# A minibinder against the methyltransferase RsmD

A loop phenylalanine is the landmark of this site on RsmD, the 16S rRNA (guanine(966)-N(2))-methyltransferase from Eubacteriales. The starting minibinder, 86 residues long, surrounds that ring with side chains from its first two helices.

Target sequence: MRIISGSAKGRKIKTPDGLDTRPTSDRVKESVFNIILRYVFDANVLDLFGGTGNLGLEALSRGANQCIFVEQNKKAYNTLRENISDLGFGEKAVTYNKDSFSILNQLAIEGKSFNLIFLDPPYGKGYVEKSIEEIDKLNLLEEDGLIVSEYDNVDNVSEKIGNFEVYRTEKYGRVRISFWRKEIGNE

Starting binder: SIDRLVERFFRLLAKFKVRDDVQTLEQIAFAADSIYEALERKAKKDKKNKEKYEKILEILKKSMDEMEKKLEEKKEEEKKKKKKKN

A model of the two together, with the target as the first chain:
């Protein structure tokens, strides 16, 4: 995996050997970042299922203000911290080796909110919908913010959850990427 | 909140004024446009504060127009430098 654009363009993102990770291909990542172009610069980013940092590090390279990464798996977490150090993003990255849903409550208590949230959880566990429900309840997304969710086509993710609606979905084989924003609503 | 969106817009404007590279200037302009659209959506929902939103949106629109003019000038300058060097 590589950084596609920005200050760290062409730099390598390490992944552990034999770890069952689902790397977003460079082509899919490029397509996603073209769609979200206007949400990235100066954004406060949450990479809630961070893995080794593929999405959050790309956002930092493209001028995001800060990224909080959450990764429960210790091996992936250690590799994530190496990638942050190797790419020189130590001052803009905050990392947690914790359960993603536990950390959401902590972030809300601290008064945190985000302009861009990446949701790339394990497939088949309903974690995309659960994450969006919690983000809505805890008011973690800014009014100009965006949620980018990755899921398998078998997960049957709804197009509306609480105050959020899908405005776009991209298909890459079995992989689905949906883009969520706060709905305008009809009054 | 409206205050957070306005604060972010002017932070972006300040960064725009000190940057010189076309790619970064374009990214800032795109982000500023996104904030403007978010404020337009809030204005549609909050009829009680319609006049306040309209005043804010007018100020932000003038700033965005100035950014677009500056960006176009910078693109023309880079185009001319490229031709002269060749």
């Amino acid at each position: 995996m590589r950084i596609i654009s920005g200050s760290a363009k062409g730099r390598k993102i390490k992944t552990p050997d034999g770890l069952d990770t689902r790397p977003t291909s460079d082509r899919v990542k490029e397509s996603v970042f073209n769609i979200i172009l206007r949400y990235v610069f100066d954004a406060n980013v949450l990479d809630l299922f961070g893995g080794t940092g593929n999405l959050g590090l790309e956002a930092l390279s493209r001028g995001a203000n800060q990224c909080i990464f959450v990764e429960q798996n210790k091996k992936a977490y250690n590799t994530l911290r190496e990638n942050i150090s190797d790419l020189g993003f130590g001052e803009k990255a905050v990392t947690y080796n914790k359960d993603s849903f536990s950390i959401l409550n902590q972030l809300a208590i601290e008064g945190k909110s985000f302009n861009l949230i990446f949701l790339d959880p394990p497939y088949g566990k309903g974690y995309v919908e659960k994450s969006i429900e919690e983000i809505d309840k805890l008011n973690l997304l800014e009014e100009d913010g965006l949620i980018v969710s990755e899921y398998d086509n078998v997960d049957n993710v709804s197009e509306k959850i609480g105050n959020f609606e899908v405005y776009r979905t991209e298909k890459y084989g079995r992989v689905r990427i949906s883009f969520w924003r706060k709905e305008i609503g009809n009054e | 909140s409206i205050d957070r969106l306005v604060e972010r817009f002017f932070r972006l404007l300040a960064k725009f004024k000190v940057r010189d590279d076309v790619q970064t200037l374009e990214q800032i302009a795109f982000a500023a446009d996104s904030i403007y659209e978010a404020l337009e959506r809030k204005a549609k929902k909050d009829k009680k504060n319609k006049e306040k939103y309209e005043k804010i949106l007018e100020i932000l629109k003038k700033s965005m127009d100035e950014m677009e003019k500056k960006l176009e000038e910078k693109k023309e300058e880079e185009k001319k430098k490229k031709k002269k060097k060749n």

The ring is the target's Phe41, flanked by a helix bearing Leu37, Arg38 and Tyr39 and an acidic loop bearing Glu142, Glu143 and Asp144. All structures and binding outcomes here come from computation rather than measurement. Mutations are always in the binder, and each variant is compared with the working design, the best so far.

## The rim and the Phe41 loop

K45A leaves predicted binding unchanged. The binder's Lys45, on helix 2, rests against the target's Ile184, whereas alanine only grazes Ile184 and Gly185. That peripheral contact seems to matter little, and the working design keeps lysine.

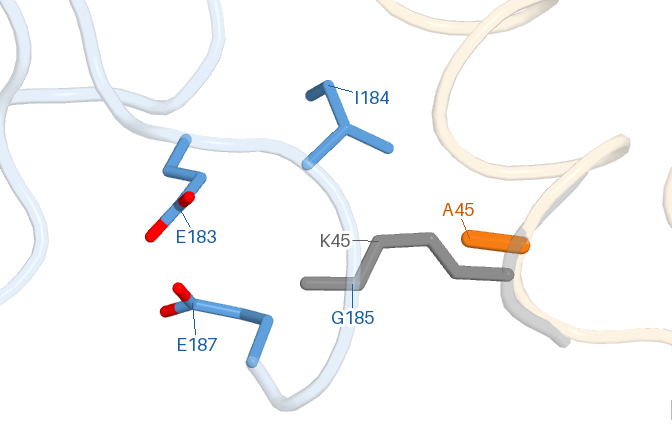
K45A beside target Ile184 and Gly185, with the old side chain gray, the new one orange and target residues blue. The close-ups each come from a single predicted structure, whose polar contacts are dashed; some don't hold up in repeat predictions, and the text doesn't count them.

R8N is predicted to be very harmful. From helix 1, the binder's Arg8 hydrogen-bonds to the backbone of target Phe41 and forms a salt bridge with target Asp144. Asparagine lacks both the reach and the charge to link those loops, and the model cannot place this variant reliably.

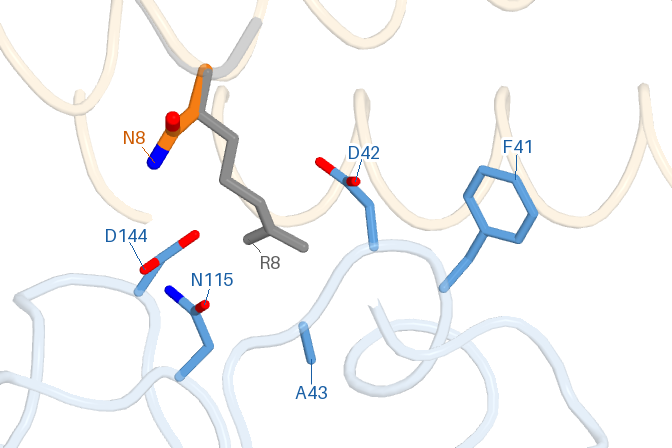
R8N laid onto the earlier design's pose, near target Phe41, Asp42 and Asp144.

With S1G, predicted binding is about the same. The binder's N-terminal serine only brushes target Glu143, and glycine makes no lasting contact, so there is apparently little to lose. Serine stays.

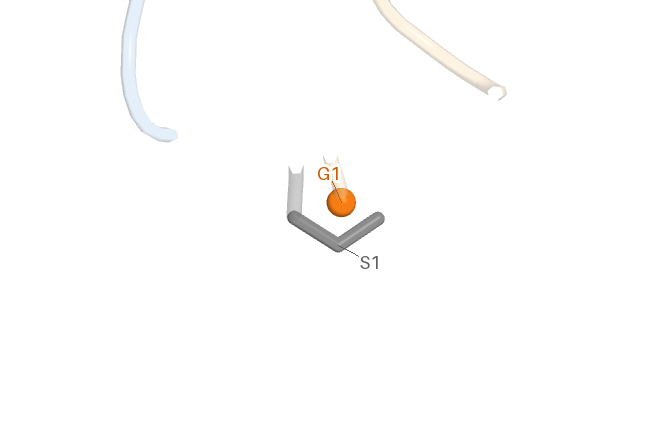
S1G, with no target residue close enough to be drawn.

Q27M is predicted to be harmless but brings no gain. Like the glutamine, the methionine on helix 2 lies against target Phe41, and it also reaches target Arg62. Meanwhile the binder's Lys45 loses touch with target Ile184. The mutation is not kept.

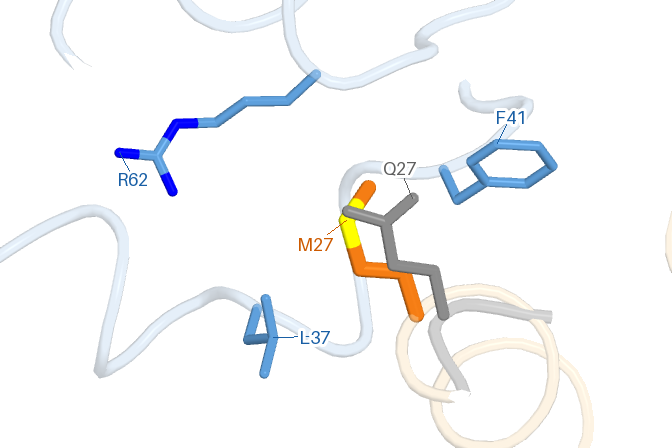
Q27M among target Leu37, Phe41 and Arg62.

R8Y reduces predicted binding. Tyrosine is long and can donate a hydrogen bond, but it has no positive charge to replace arginine's pairing with target Asp144. The variant's pose is uncertain, so its own contacts cannot be read.

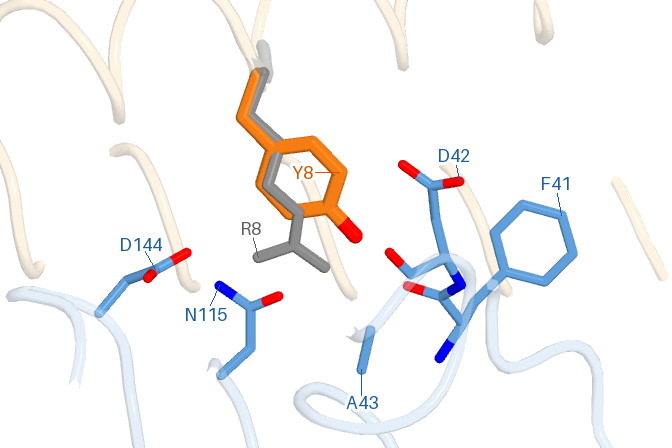
R8Y laid onto the earlier design's pose, near target Phe41, Asp42 and Asp144.

R8K is also predicted to be harmful, again without a trustworthy pose. Lysine retains the charge, so charge alone appears insufficient. Arginine's broad guanidinium group is probably what lets one side chain engage the target's Phe41 backbone and Asp144 together. Arg8 stays.

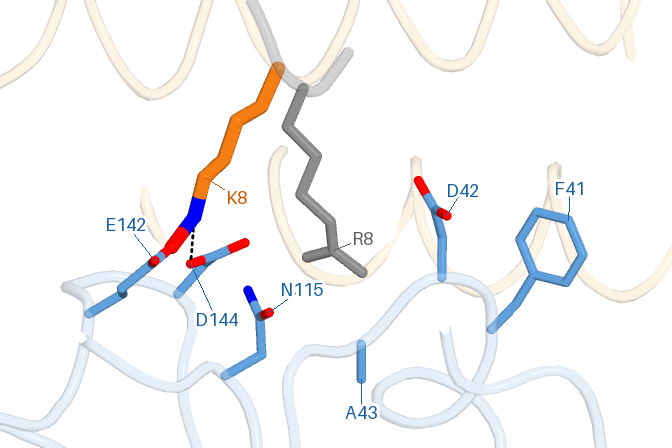
R8K near target Phe41, Glu142 and Asp144.

## Helix 2 and the target's Arg38

Predicted binding is reduced by A31K. The binder's Ala31 makes only glancing contact with target Arg38 and Phe41. Lysine would bring bulk and a positive charge close to that arginine. Either could be responsible, since no dependable pose emerges.

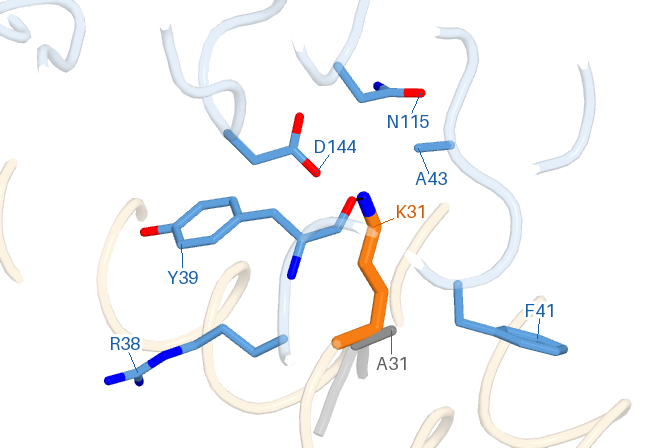
A31K near target Arg38, Tyr39 and Phe41.

E37D makes no real difference to predicted binding. The binder's Glu37 forms a salt bridge with target Arg38, and the shorter aspartate preserves it. Either acid seems to serve, and glutamate is retained.

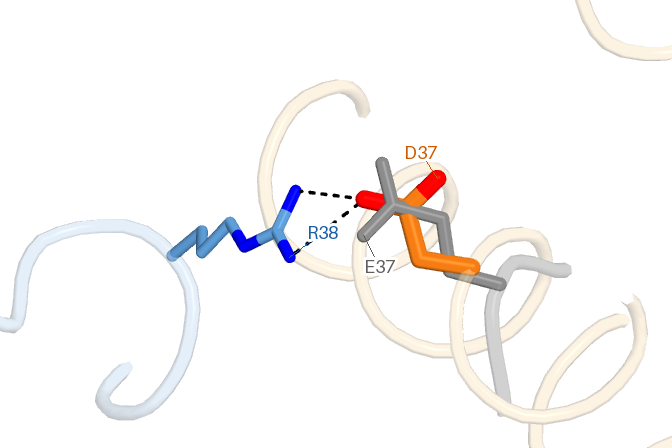
E37D beside target Arg38.

F30L improves predicted binding and enters the working design. The binder's phenylalanine lies against target Leu37 and Arg38, and leucine meets the same residues. The contacts therefore do not explain the gain, though a smaller aliphatic side chain may fit this surface more comfortably.

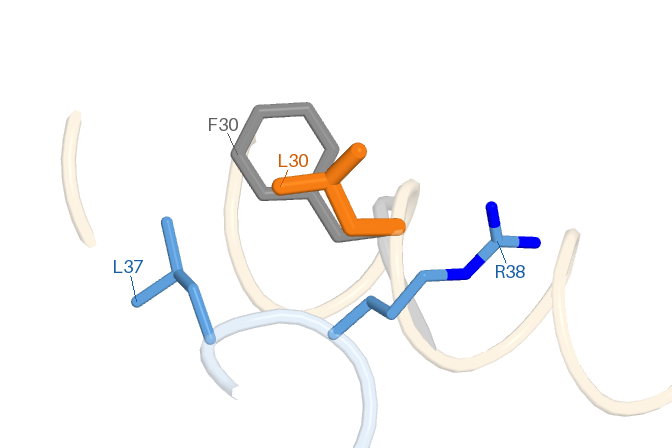
F30L against target Leu37 and Arg38.

A31M sharply reduces predicted binding, and the binder no longer docks convincingly. Methionine is uncharged, so repulsion from target Arg38 cannot be the general trouble at this position. Alanine's light contact with target Arg38 and Phe41 may conceal a space too tight for a long side chain.

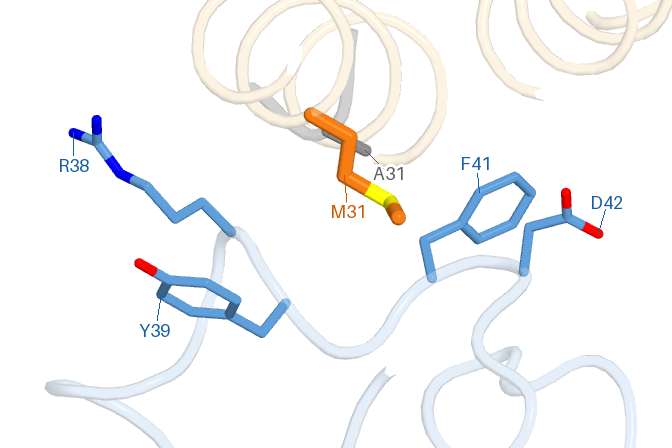
A31M near target Arg38, Tyr39 and Phe41.

A31I is predicted to be harmful, and its pose is likewise unreliable. A charged, a flexible hydrophobic and a branched replacement all fare worse than alanine. Their shared feature is size, which suggests that helix 2 needs a small residue to sit close to target Arg38 and Phe41. Ala31 stays.

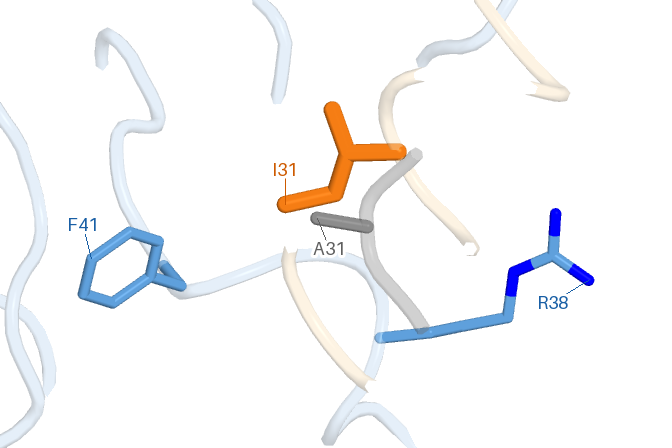
A31I beside target Arg38 and Phe41.

S34V greatly improves predicted binding and is carried forward. The binder's serine touches only target Arg38, while valine also reaches target Tyr39 and Asp144. Its methyl groups plausibly fill space against the arginine's aliphatic stem and the tyrosine. Elsewhere, the binder's Ser1 gains a backbone hydrogen bond to target Glu143, and the binder's Asp33 gives up its salt bridge with target Arg38.

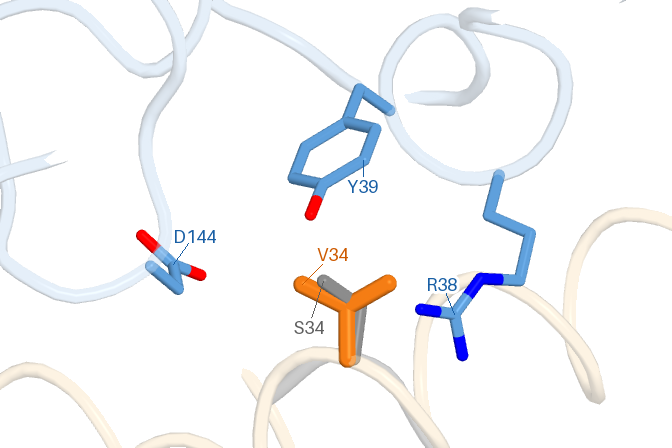
S34V among target Arg38, Tyr39 and Asp144.

V34D is predicted to be severely harmful, and the model finds no convincing placement. Despite the nearby target Arg38, aspartate would remove valine's nonpolar contacts and put a partly buried negative charge beside target Asp144. Both probably contribute, and valine is retained.

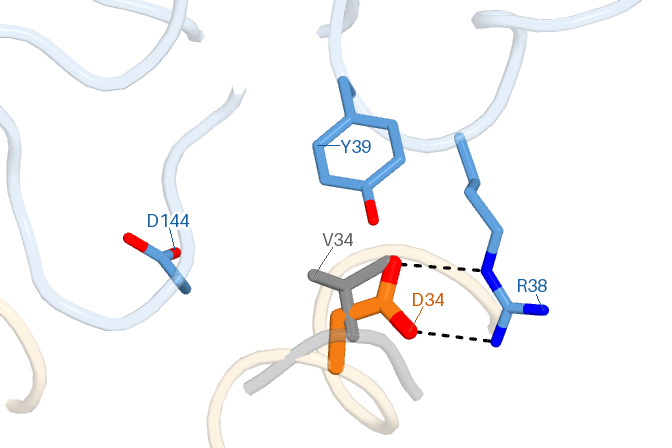
V34D near target Arg38, Tyr39 and Asp144.

## The acidic loop and the edges of the site

R4V/E72K reduces predicted binding and is set aside. The binder's Arg4, on helix 1, hydrogen-bonds to target Ser113 and pairs with target Glu142, whereas valine merely skims Glu142. Binder position 72, on helix 3, has no persistent target contact with either side chain. Losing the arginine is the likelier cause, but neither mutation is tested alone.

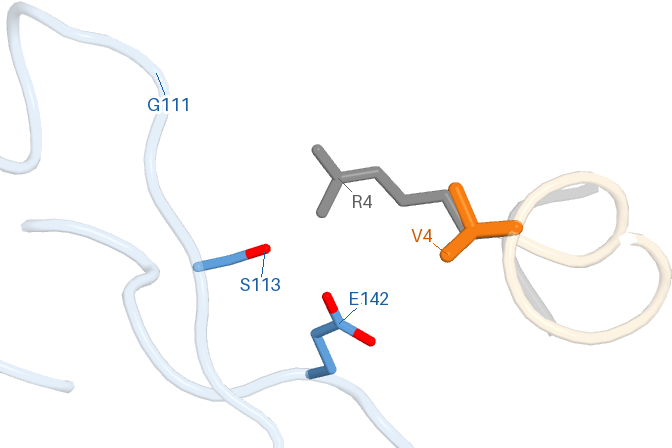
R4V near target Gly111, Ser113 and Glu142.

Predicted binding is essentially unchanged by S1K. The backbone hydrogen bond between binder Ser1 and target Glu143 disappears, and lysine only grazes target Asn139. The salt bridge from binder Lys42 to target Glu143 is lost too, so these outer polar contacts seem dispensable. Serine stays.

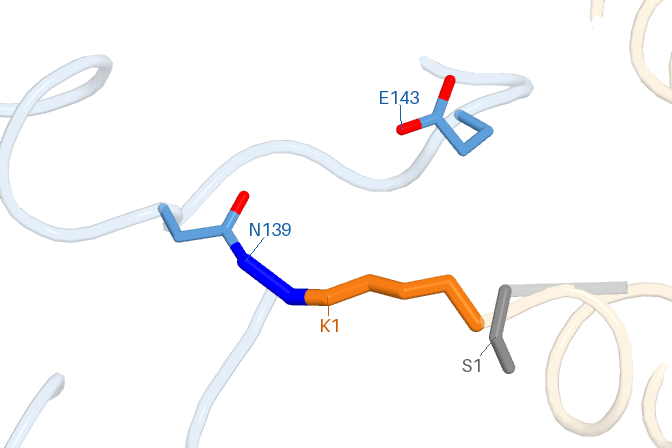
S1K near target Asn139 and Glu143.

A38V/K45A is predicted to be helpful, and both mutations join the working design. The binder's Ala38 touches target Asp144, and valine extends that contact to target Glu143. At binder position 45, lysine by now lies against target Ile184 and Gly185, and alanine keeps only Ile184. The binder's Arg41 also comes to rest against target Arg181, despite their like charges. K45A's earlier neutrality hints that valine supplies the gain, but that was a different background, and A38V is never isolated.

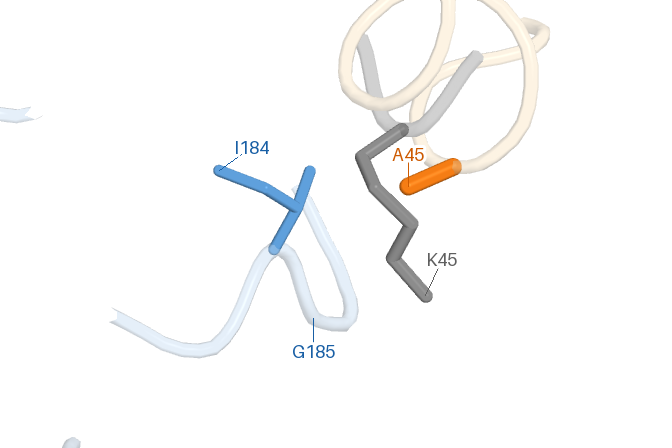
K45A, from the A38V/K45A variant, beside target Ile184 and Gly185.

Q27M, made in this working design, reduces predicted binding. The binder's Gln27 now hydrogen-bonds to the backbone of target Arg62 as well as touching target Phe41, and methionine keeps only the Phe41 contact. The starting design lacked that hydrogen bond, which may explain why the same mutation was tolerated there. Glutamine stays.

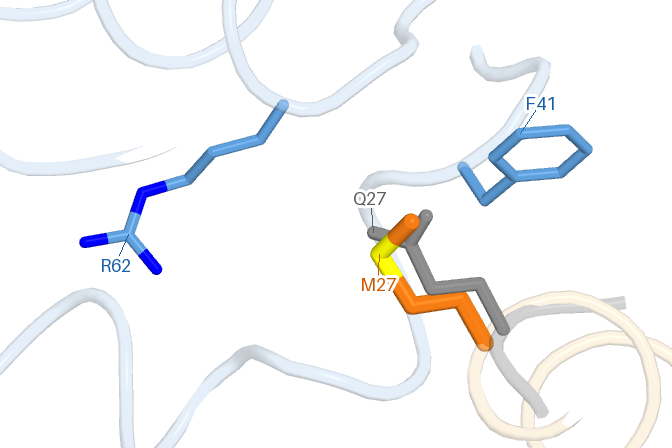
Q27M beside target Phe41 and Arg62.

## The resulting interface

The best design overall carries F30L/S34V/A38V/K45A. Its predicted binding is greatly improved over the start, and its interface is modelled with confidence.

Final binder: SIDRLVERFFRLLAKFKVRDDVQTLEQIALAADVIYEVLERKAKADKKNKEKYEKILEILKKSMDEMEKKLEEKKEEEKKKKKKKN

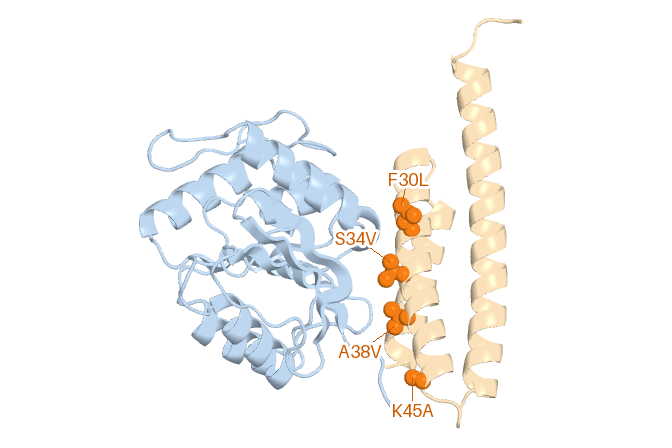
The whole final complex, with the target pale blue, the binder pale orange and side chains that differ from the start as orange spheres.

## What this target wants from a binder

The predictions favor arginine at binder position 8, linking the target's Phe41 loop to Asp144, and compact hydrophobic side chains along helix 2. Valine at binder position 34, against target Arg38 and Tyr39, gives the largest predicted gain, and leucine is preferred to phenylalanine at 30. Valine at 38 is favored in combination with alanine at 45.

Around this core, the predictions favor keeping binder Gln27 where it can reach the target's Arg62 backbone and, less certainly, binder Arg4 opposite target Glu142. Either acid at binder position 37 pairs with target Arg38, and position 1 is tolerant. The binder's Leu12, Thr24 and Ile28 surround target Phe41 in the model, although their importance is untested.

The changes to avoid, by these predictions, are replacing binder Arg8, even with lysine, putting a bulky side chain in place of binder Ala31, and placing an acid at binder position 34.